Antibody mutations at an interface with ThiS

The target is the sulfur carrier protein ThiS from Shewanella.

Target sequence: MIQITINQQLENINTNVVLTELLDNKGISHNSVALVVNQRIIPRSQWHEYVCQPNDNIEFFSAVAGG

Starting antibody Fv, with heavy (HC) and light (LC) chains each numbered sequentially: VH: EVQLVESGGGLVQPGGSLRLSCAASGFTISDIFMHWVRKAPGKGLEWVARIIPALDATRYADSVKGRFTISADTSKNTAYLQMNSLRAEDTAVYYCSRGKDKSQPALAYWGQGTLVTVSS VL: DIQMTQSPSSLSASVGDRVTITCRASQDISDWLAWYQEKPGKAPKLLIYSADTLQSGVPSRFSGSRSGTDFTLTISSLQPEDFATYYCQQDKSYAYTFGQGTKVEIK

Predicted structure:
């Protein structure tokens, strides 16, 4: 288990979870959001390969707002 | 050449309002981090607010939350800081700043700043 | 929020001196720390990002390093144009916290 922050809420998740799996576990459609990890925009094409790290700060936003 | 030009600073009474503008050129502000950072007299740098215009993704320092609003107009390539309920401690030079790129948020580009004075 | 404790608050040095400024994060921030130089009446200037990567156009006498949550800015041989105030900043979380600043003055 590692600890991360998602939208300013602390969460414990398994090790080796990639961003696509994180969204799937939360029931969030990949086309409905954009991801910012540690104040860095992560392109959707990289979500399947980015492994969540301890203390990652993850924010997701509605893509309906333009992107 | 990336350029940021702040405007809208001035003298305002406590409780008043002021709107700062940051006109950007040499890049499009849509999917980049835009920031306001301030420096009060005799104090250090303080981050104020950030927006990612394409996402309308805003964050604020606790000291200004509920009083300041950061926004952007991508058609004008301009970011704004609406400052309401101003207090004496908001007196500072306000800088507009941009992160280096999407993957490097360090503040590589700065305007020359605009002075806001909140005084009776 | 992540606190950044910078030291010393000021120092006096002569041209040619080696200058070391430290910044401590209150929690792990990985390498996500930047260093800035500020001169009176001028906007801050980015010196170092990602703890140890020199920004383009910055002289090689500036360097950065990390040990855990302790970060160091080093000026290997101080030049007249280096008398300024220096700030660290974490850019891991949205608070983007700056250190308190270190004023480097002529001795």
């Amino acid at each position: 288990m590692i600890q991360i922050t998602i939208n300013q809420q602390l969460e414990n998740i398994n090790t080796n979870v990639v961003l696509t799996e994180l969204l799937d576990n939360k029931g969030i459609s990949h086309n409905s959001v954009a991801l910012v990890v540690n104040q860095r925009i992560i392109p959707r094409s990289q979500w399947h390969e980015y492994v969540c790290q301890p203390n990652d700060n993850i924010e997701f936003f509605s893509a309906v707002a333009g992107g | 050449e990336v350029q940021l030009v702040e405007s809208g600073g001035g003298l305002v009474q406590p409780g008043g309002s002021l709107r700062l503008s940051c006109a950007a050129s040499g890049f499009t502000i849509s999917d980049i981090f835009m920031h306001w950072v301030r420096k009060a007299p005799g104090k250090g740098l303080e981050w104020v607010a950030r927006i990612i215009p394409a996402l309308d993704a805003t964050r604020y320092a606790d000291s200004v939350k509920g009083r300041f609003t950061i926004s952007a107009d991508t058609s004008k390539n301009t970011a704004y800081l609406q400052m309401n309920s101003l207090r004496a401690e908001d007196t500072a030079v306000y800088y507009c700043s941009r992160g280096k790129d999407k993957s490097q948020p360090a503040l590589a580009y700065w305007g020359q700043g605009t002075l806001v004075t909140v005084s009776s | 929020d992540i606190q950044m404790t910078q030291s010393p608050s000021s120092l006096s040095a002569s041209v040619g001196d080696r200058v070391t400024i430290t910044c401590r994060a209150s929690q792990d921030i990985s390498d996500w720390l930047a260093w800035y130089q500020e001169k009176p009446g001028k906007a801050p200037k980015l010196l170092i990002y990602s703890a140890d990567t020199l920004q383009s156009g910055v002289p090689s006498r500036f360097s950065g390093s990390r040990s855990g949550t302790d970060f160091t800015l080093t000026i290997s041989s101080l030049q007249p144009e280096d008398f300024a105030t220096y700030y660290c900043q974490q850019d891991k979380s949205y608070a983007y916290t700056f250190g308190q600043g270190t004023k480097v003055e002529i001795k």

All structures and binding effects described here are computed, and none has been measured.

The starting design is the baseline for the first candidate, HC Pro105Gly/LC Ser93Lys, and predicted affinity decreases. HC Pro105 rests against target Gln39 and Arg40, while LC Ser93 only grazes target Gln39 and Asn57. Glycine removes the proline ring and may loosen the loop, but the candidate cannot be placed reliably, so its new contacts are unknown.

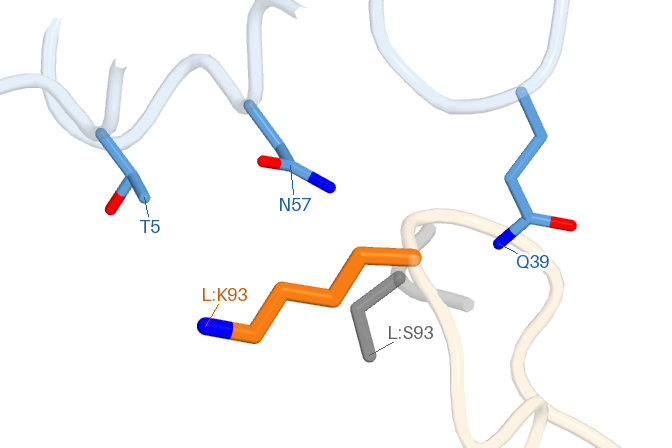
LC Ser93Lys near target Gln39 and Asn57, with the old side chain gray, the new one orange and target residues blue. Only one of the repeated predictions is pictured each time, with dashes for its possible hydrogen bonds; the discussion ignores those that don't recur across predictions.

With HC Ala54Arg/LC Tyr94Asn, the modelled interface deteriorates. HC Ala54 forms a backbone hydrogen bond with target Gly67, and LC Tyr94 lies against target Gln8. No dependable arrangement emerges; arginine could crowd the backbone pairing, or asparagine could offer too little surface.

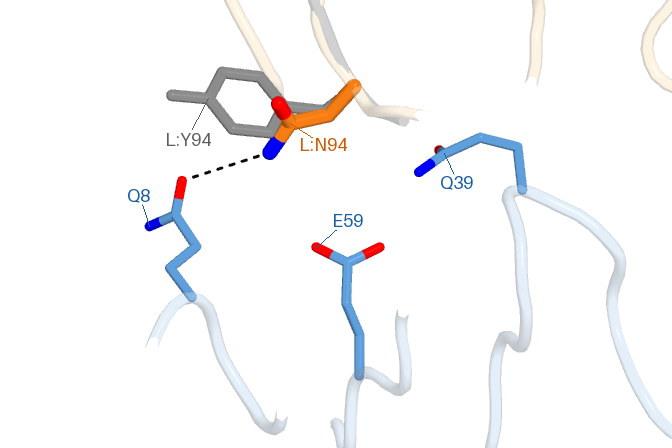
LC Tyr94Asn with target Gln8, Gln39 and Glu59.

HC Ser103Gly/LC Asp91Thr is less likely to bind, by the model. HC Ser103 merely brushes target Arg40, whereas LC Asp91 holds that residue through a salt bridge and a backbone hydrogen bond. Neutral threonine cannot supply the complementary charge, a plausible cost, although the resulting geometry is uncertain.

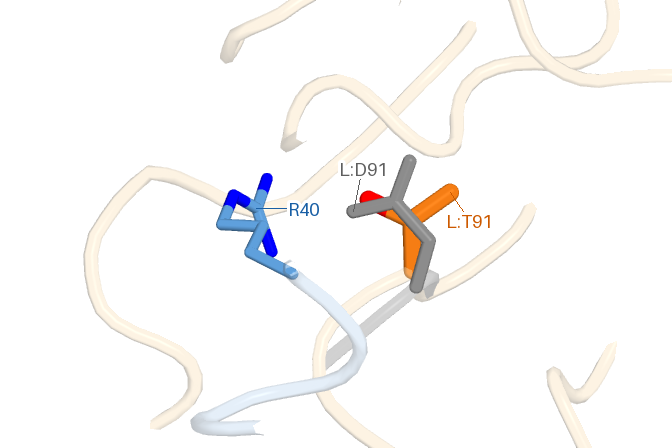
LC Asp91Thr, overlaid on the baseline pose, beside target Arg40.

Predicted affinity falls for HC Ile52Phe/Ser103Val. HC Ile52 makes hydrophobic contact with target Ile41, and a rigid phenyl ring may fit there less easily. With no trustworthy structure, that effect cannot be separated from the valine's.

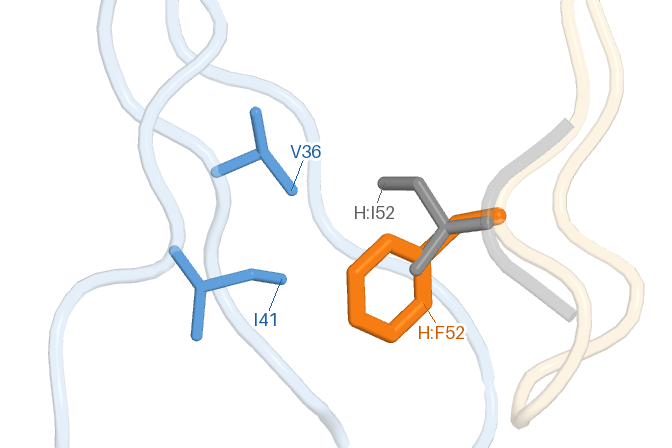
HC Ile52Phe with target Val36 and Ile41.

LC Asp91Tyr/Lys92Asp gives a poorer modelled interface. In the baseline, LC Lys92 leans on target Asn38 and Asn55 and hydrogen-bonds to the latter's backbone. The candidate, whose placement is unresolved, moves the negative charge along by one residue, which apparently does not compensate for altering both side chains.

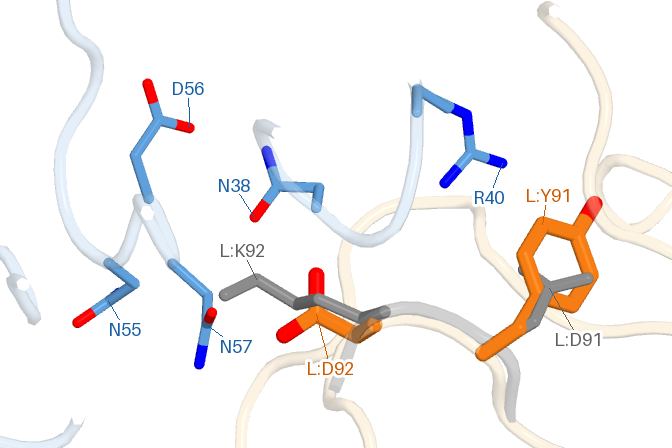
LC Asp91Tyr/Lys92Asp, overlaid on the baseline pose, with target Asn38, Arg40 and Asn55.

For LC Asp91Ala/Ser93Pro, the model makes binding less likely. Alanine gives up the charge facing target Arg40, and proline restricts the backbone of the same loop, CDR-L3. Either could matter, and no firm new contacts distinguish them.

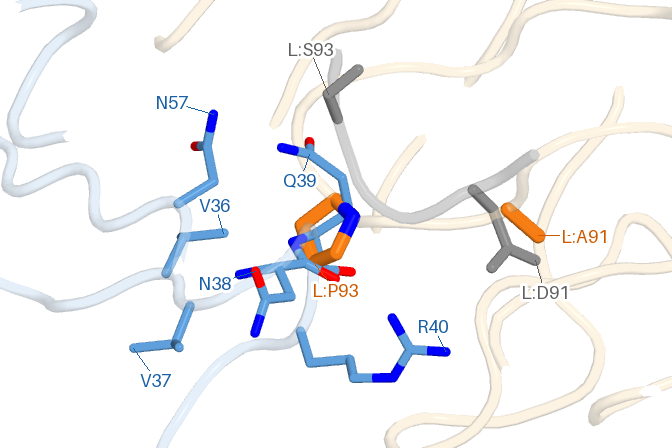
LC Asp91Ala/Ser93Pro, overlaid on the baseline pose, near target Gln39, Arg40 and Asn57.

HC Leu55Glu/LC Tyr94Gln lowers predicted affinity. HC Leu55 sits against target Ala34, whose methyl group offers a carboxylate no partner. The ring beside target Gln8 also disappears. Both are possible explanations, since the model does not settle on a complex.

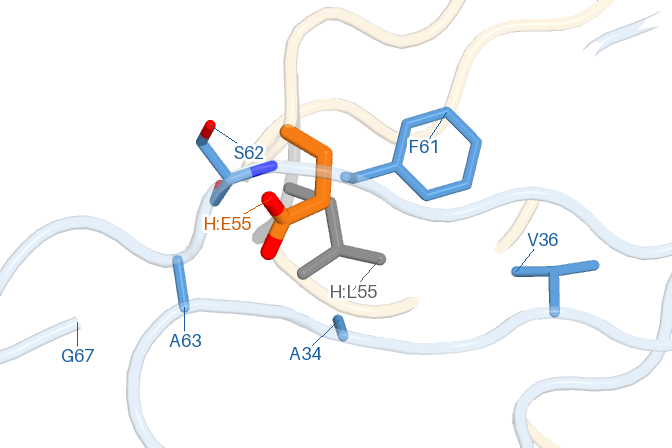
HC Leu55Glu with target Ala34, Val36 and Phe61.

The modelled interface worsens with LC Asp28Tyr/Asp91Trp. LC Asp28 has only a marginal contact with target Asn55, so the lost salt bridge from LC Asp91 to target Arg40 is the more obvious suspect. Where the new rings would lie remains unclear.

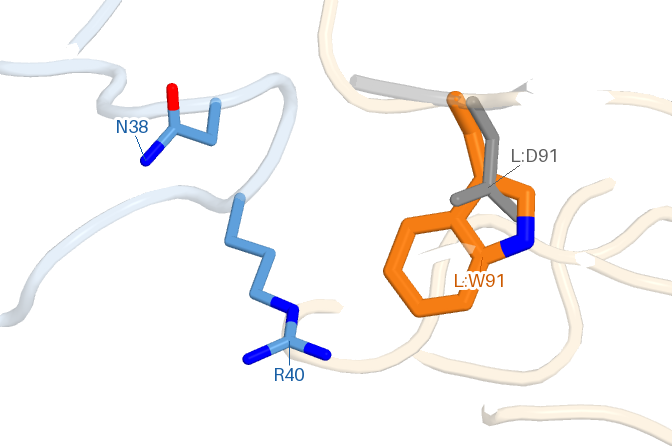
LC Asp91Trp beside target Asn38 and Arg40.

Next comes HC Leu55Arg/LC Asp91Pro, for which predicted affinity decreases. It introduces a charge where leucine meets nonpolar target Ala34 and removes one where aspartate meets target Arg40. Both look like chemical mismatches, though there is no reliable structure to check.

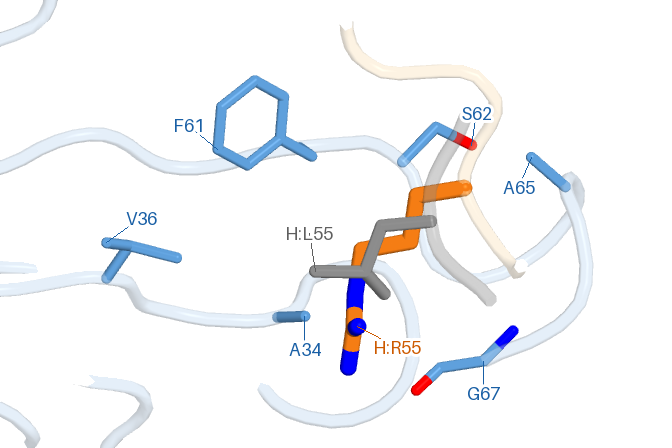
HC Leu55Arg, overlaid on the baseline pose, near target Ala34, Val36 and Phe61.

LC Lys92Ser/Tyr94Trp is also less likely to bind, by the model, and its orientation is uncertain. Serine may be too short to replace lysine against target Asn38 and Asn55. Tryptophan keeps an aromatic ring at the position facing target Gln8, but has a different size and shape.

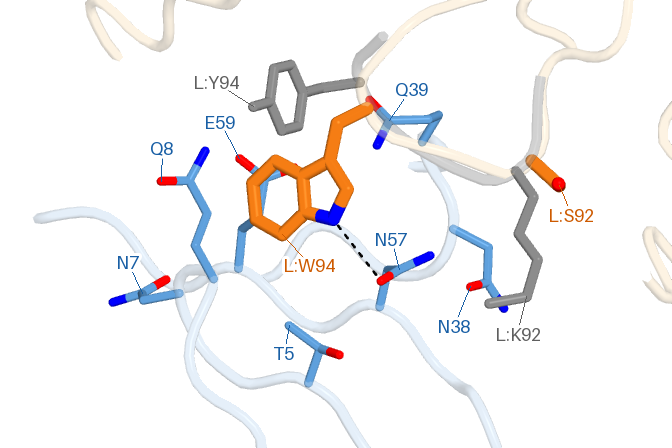
LC Lys92Ser/Tyr94Trp with target Gln8, Asn38 and Asn57.

With HC Leu55Ser/Ser103Asn, predicted affinity drops. No convincing complex results, but serine has little nonpolar surface to offer target Ala34. Acidic, basic and small polar residues at HC position 55 have now all fared poorly, always alongside another mutation.

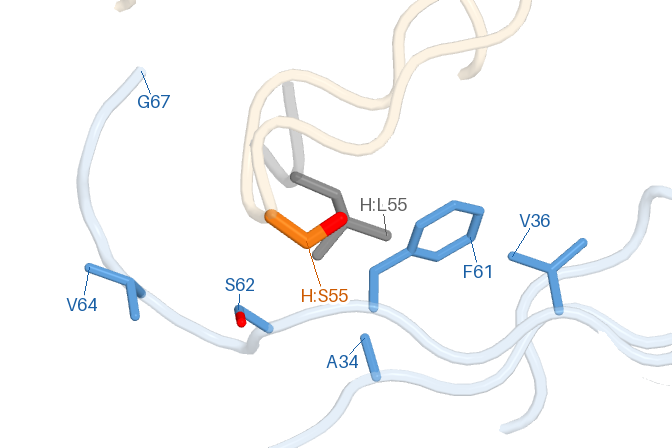
HC Leu55Ser with target Ala34, Val36 and Phe61.

The modelled interface deteriorates for LC Asp91Tyr/Tyr96His. LC Tyr96 both lies against target Gln39 and hydrogen-bonds to it, and the shorter histidine may not reach. The charge pairing with target Arg40 is removed too. The new contacts cannot be established, and the starting design remains the baseline.

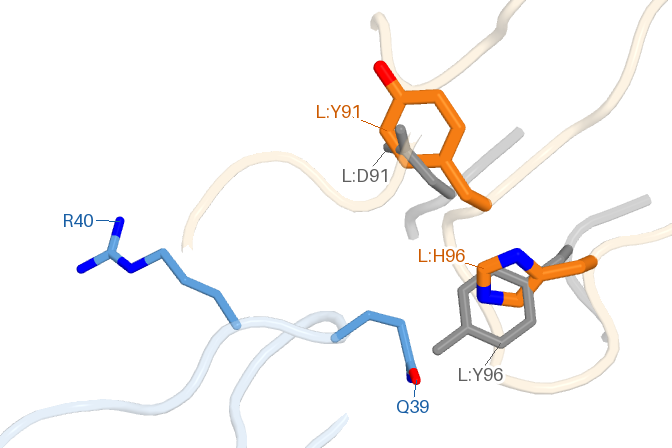
LC Asp91Tyr/Tyr96His beside target Gln39 and Arg40.

For HC Leu55Tyr/LC Ser30His, predicted affinity increases. HC Tyr55 keeps leucine's contact with target Ala34 and extends to target Phe61 and Ala63, suggesting that this nonpolar patch suits a broad ring. Neither residue at LC position 30 contacts the target consistently, so tyrosine is the likelier contributor, though it is not tested alone. Elsewhere, HC Arg59 gains a hydrogen bond to target Gln8, while HC Pro105 loses its packing against target Gln39 and LC Tyr94 against target Gln8. This candidate becomes the baseline.

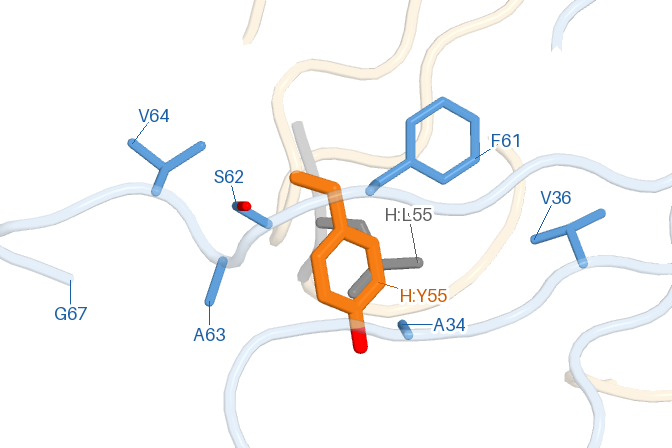
HC Leu55Tyr with target Ala34, Phe61 and Ala63.

HC Ala57Asn/LC Asp91His is far less likely to bind, by the model. HC Asn57 meets target Phe61 as alanine does, but LC His91 only skims target Asn38, Gln39 and Arg40, without aspartate's salt bridge or backbone hydrogen bond. HC Ser103 picks up a backbone hydrogen bond to target Arg40, seemingly too little compensation. Placing a polar amide against the target's phenyl ring may also cost something. The baseline is unchanged.

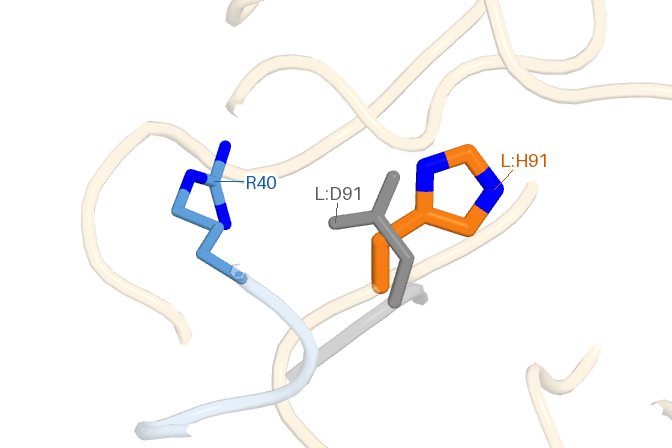
LC Asp91His beside target Arg40.

With LC Trp32Asn/Lys92His, the modelled interface improves. LC Asn32 trades tryptophan's packing against target Asn38 and Arg40 for a hydrogen bond to that arginine. LC His92 preserves lysine's contact with target Asn38 and its bond to the target Asn55 backbone. Nearby, LC Asp28 now hydrogen-bonds to target Asn55 and LC His30 to the target Pro54 backbone, while HC Pro105 regains target Gln39. Smaller side chains may let the loops settle closer to this polar surface. LC Asp91 loses both its bonds to target Arg40, so its salt bridge is not essential in every context. Both mutations enter the baseline.

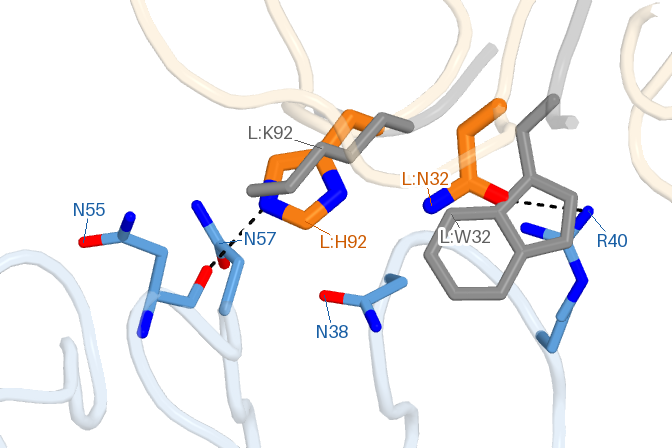
LC Trp32Asn/Lys92His with target Asn38, Arg40 and Asn55.

HC Ile52Leu/Lys102Arg raises predicted affinity. In the current baseline, HC Ile52 only grazes target Val36, Ile41 and Phe61; leucine sits firmly against target Ile41, perhaps because its branching fits better. HC Arg102 keeps lysine's packing and backbone hydrogen bond with target Ile41, so its contacts explain no gain. HC Tyr55 adds contact with target Ser62, and HC Phe33 loses contact with target Gln39. Both mutations are kept.

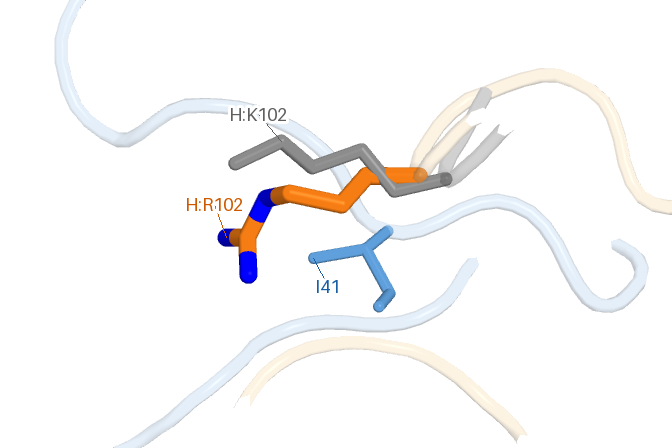
HC Lys102Arg beside target Ile41.

The best design overall carries HC Ile52Leu/Leu55Tyr/Lys102Arg and LC Ser30His/Trp32Asn/Lys92His. Its predicted binding is far better than the starting design's, with moderate confidence in the interface.

Final sequence: VH: EVQLVESGGGLVQPGGSLRLSCAASGFTISDIFMHWVRKAPGKGLEWVARILPAYDATRYADSVKGRFTISADTSKNTAYLQMNSLRAEDTAVYYCSRGKDRSQPALAYWGQGTLVTVSS VL: DIQMTQSPSSLSASVGDRVTITCRASQDIHDNLAWYQEKPGKAPKLLIYSADTLQSGVPSRFSGSRSGTDFTLTISSLQPEDFATYYCQQDHSYAYTFGQGTKVEIK

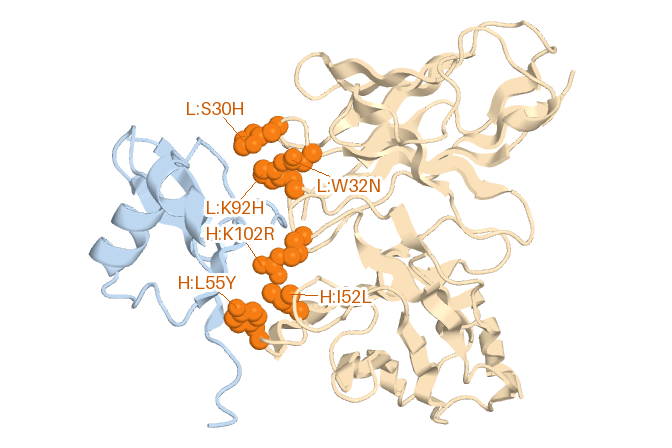
The whole final complex, with the target pale blue, the binder pale orange and mutated side chains as orange spheres.

On the target's nonpolar face, the predictions favor an aromatic HC Tyr55 across target Ala34, Phe61, Ser62 and Ala63, with small HC Ala57 beside it. Target Ile41 is covered by HC Phe33, Leu52 and Arg102. Backbone hydrogen bonds join HC Arg102 to target Ile41 and HC Ala54 to target Val64.

On the polar face, they favor complementary charges and hydrogen bonds. HC Arg50 and Arg59 pair with target Glu59. Target Arg40 meets LC Asn32 and LC Asp91, whose salt bridge is present again in the final design. LC Asp28, His30 and His92 hydrogen-bond to the target's Pro54 to Asn57 loop. HC Pro105 and LC Tyr96 flank target Gln39, and LC Tyr94 covers target Gln8.

The predictions disfavor replacing LC Asp91 or Tyr94, and putting charged or small polar residues at HC position 55. Because every candidate pairs mutations, these preferences for individual positions remain inferences.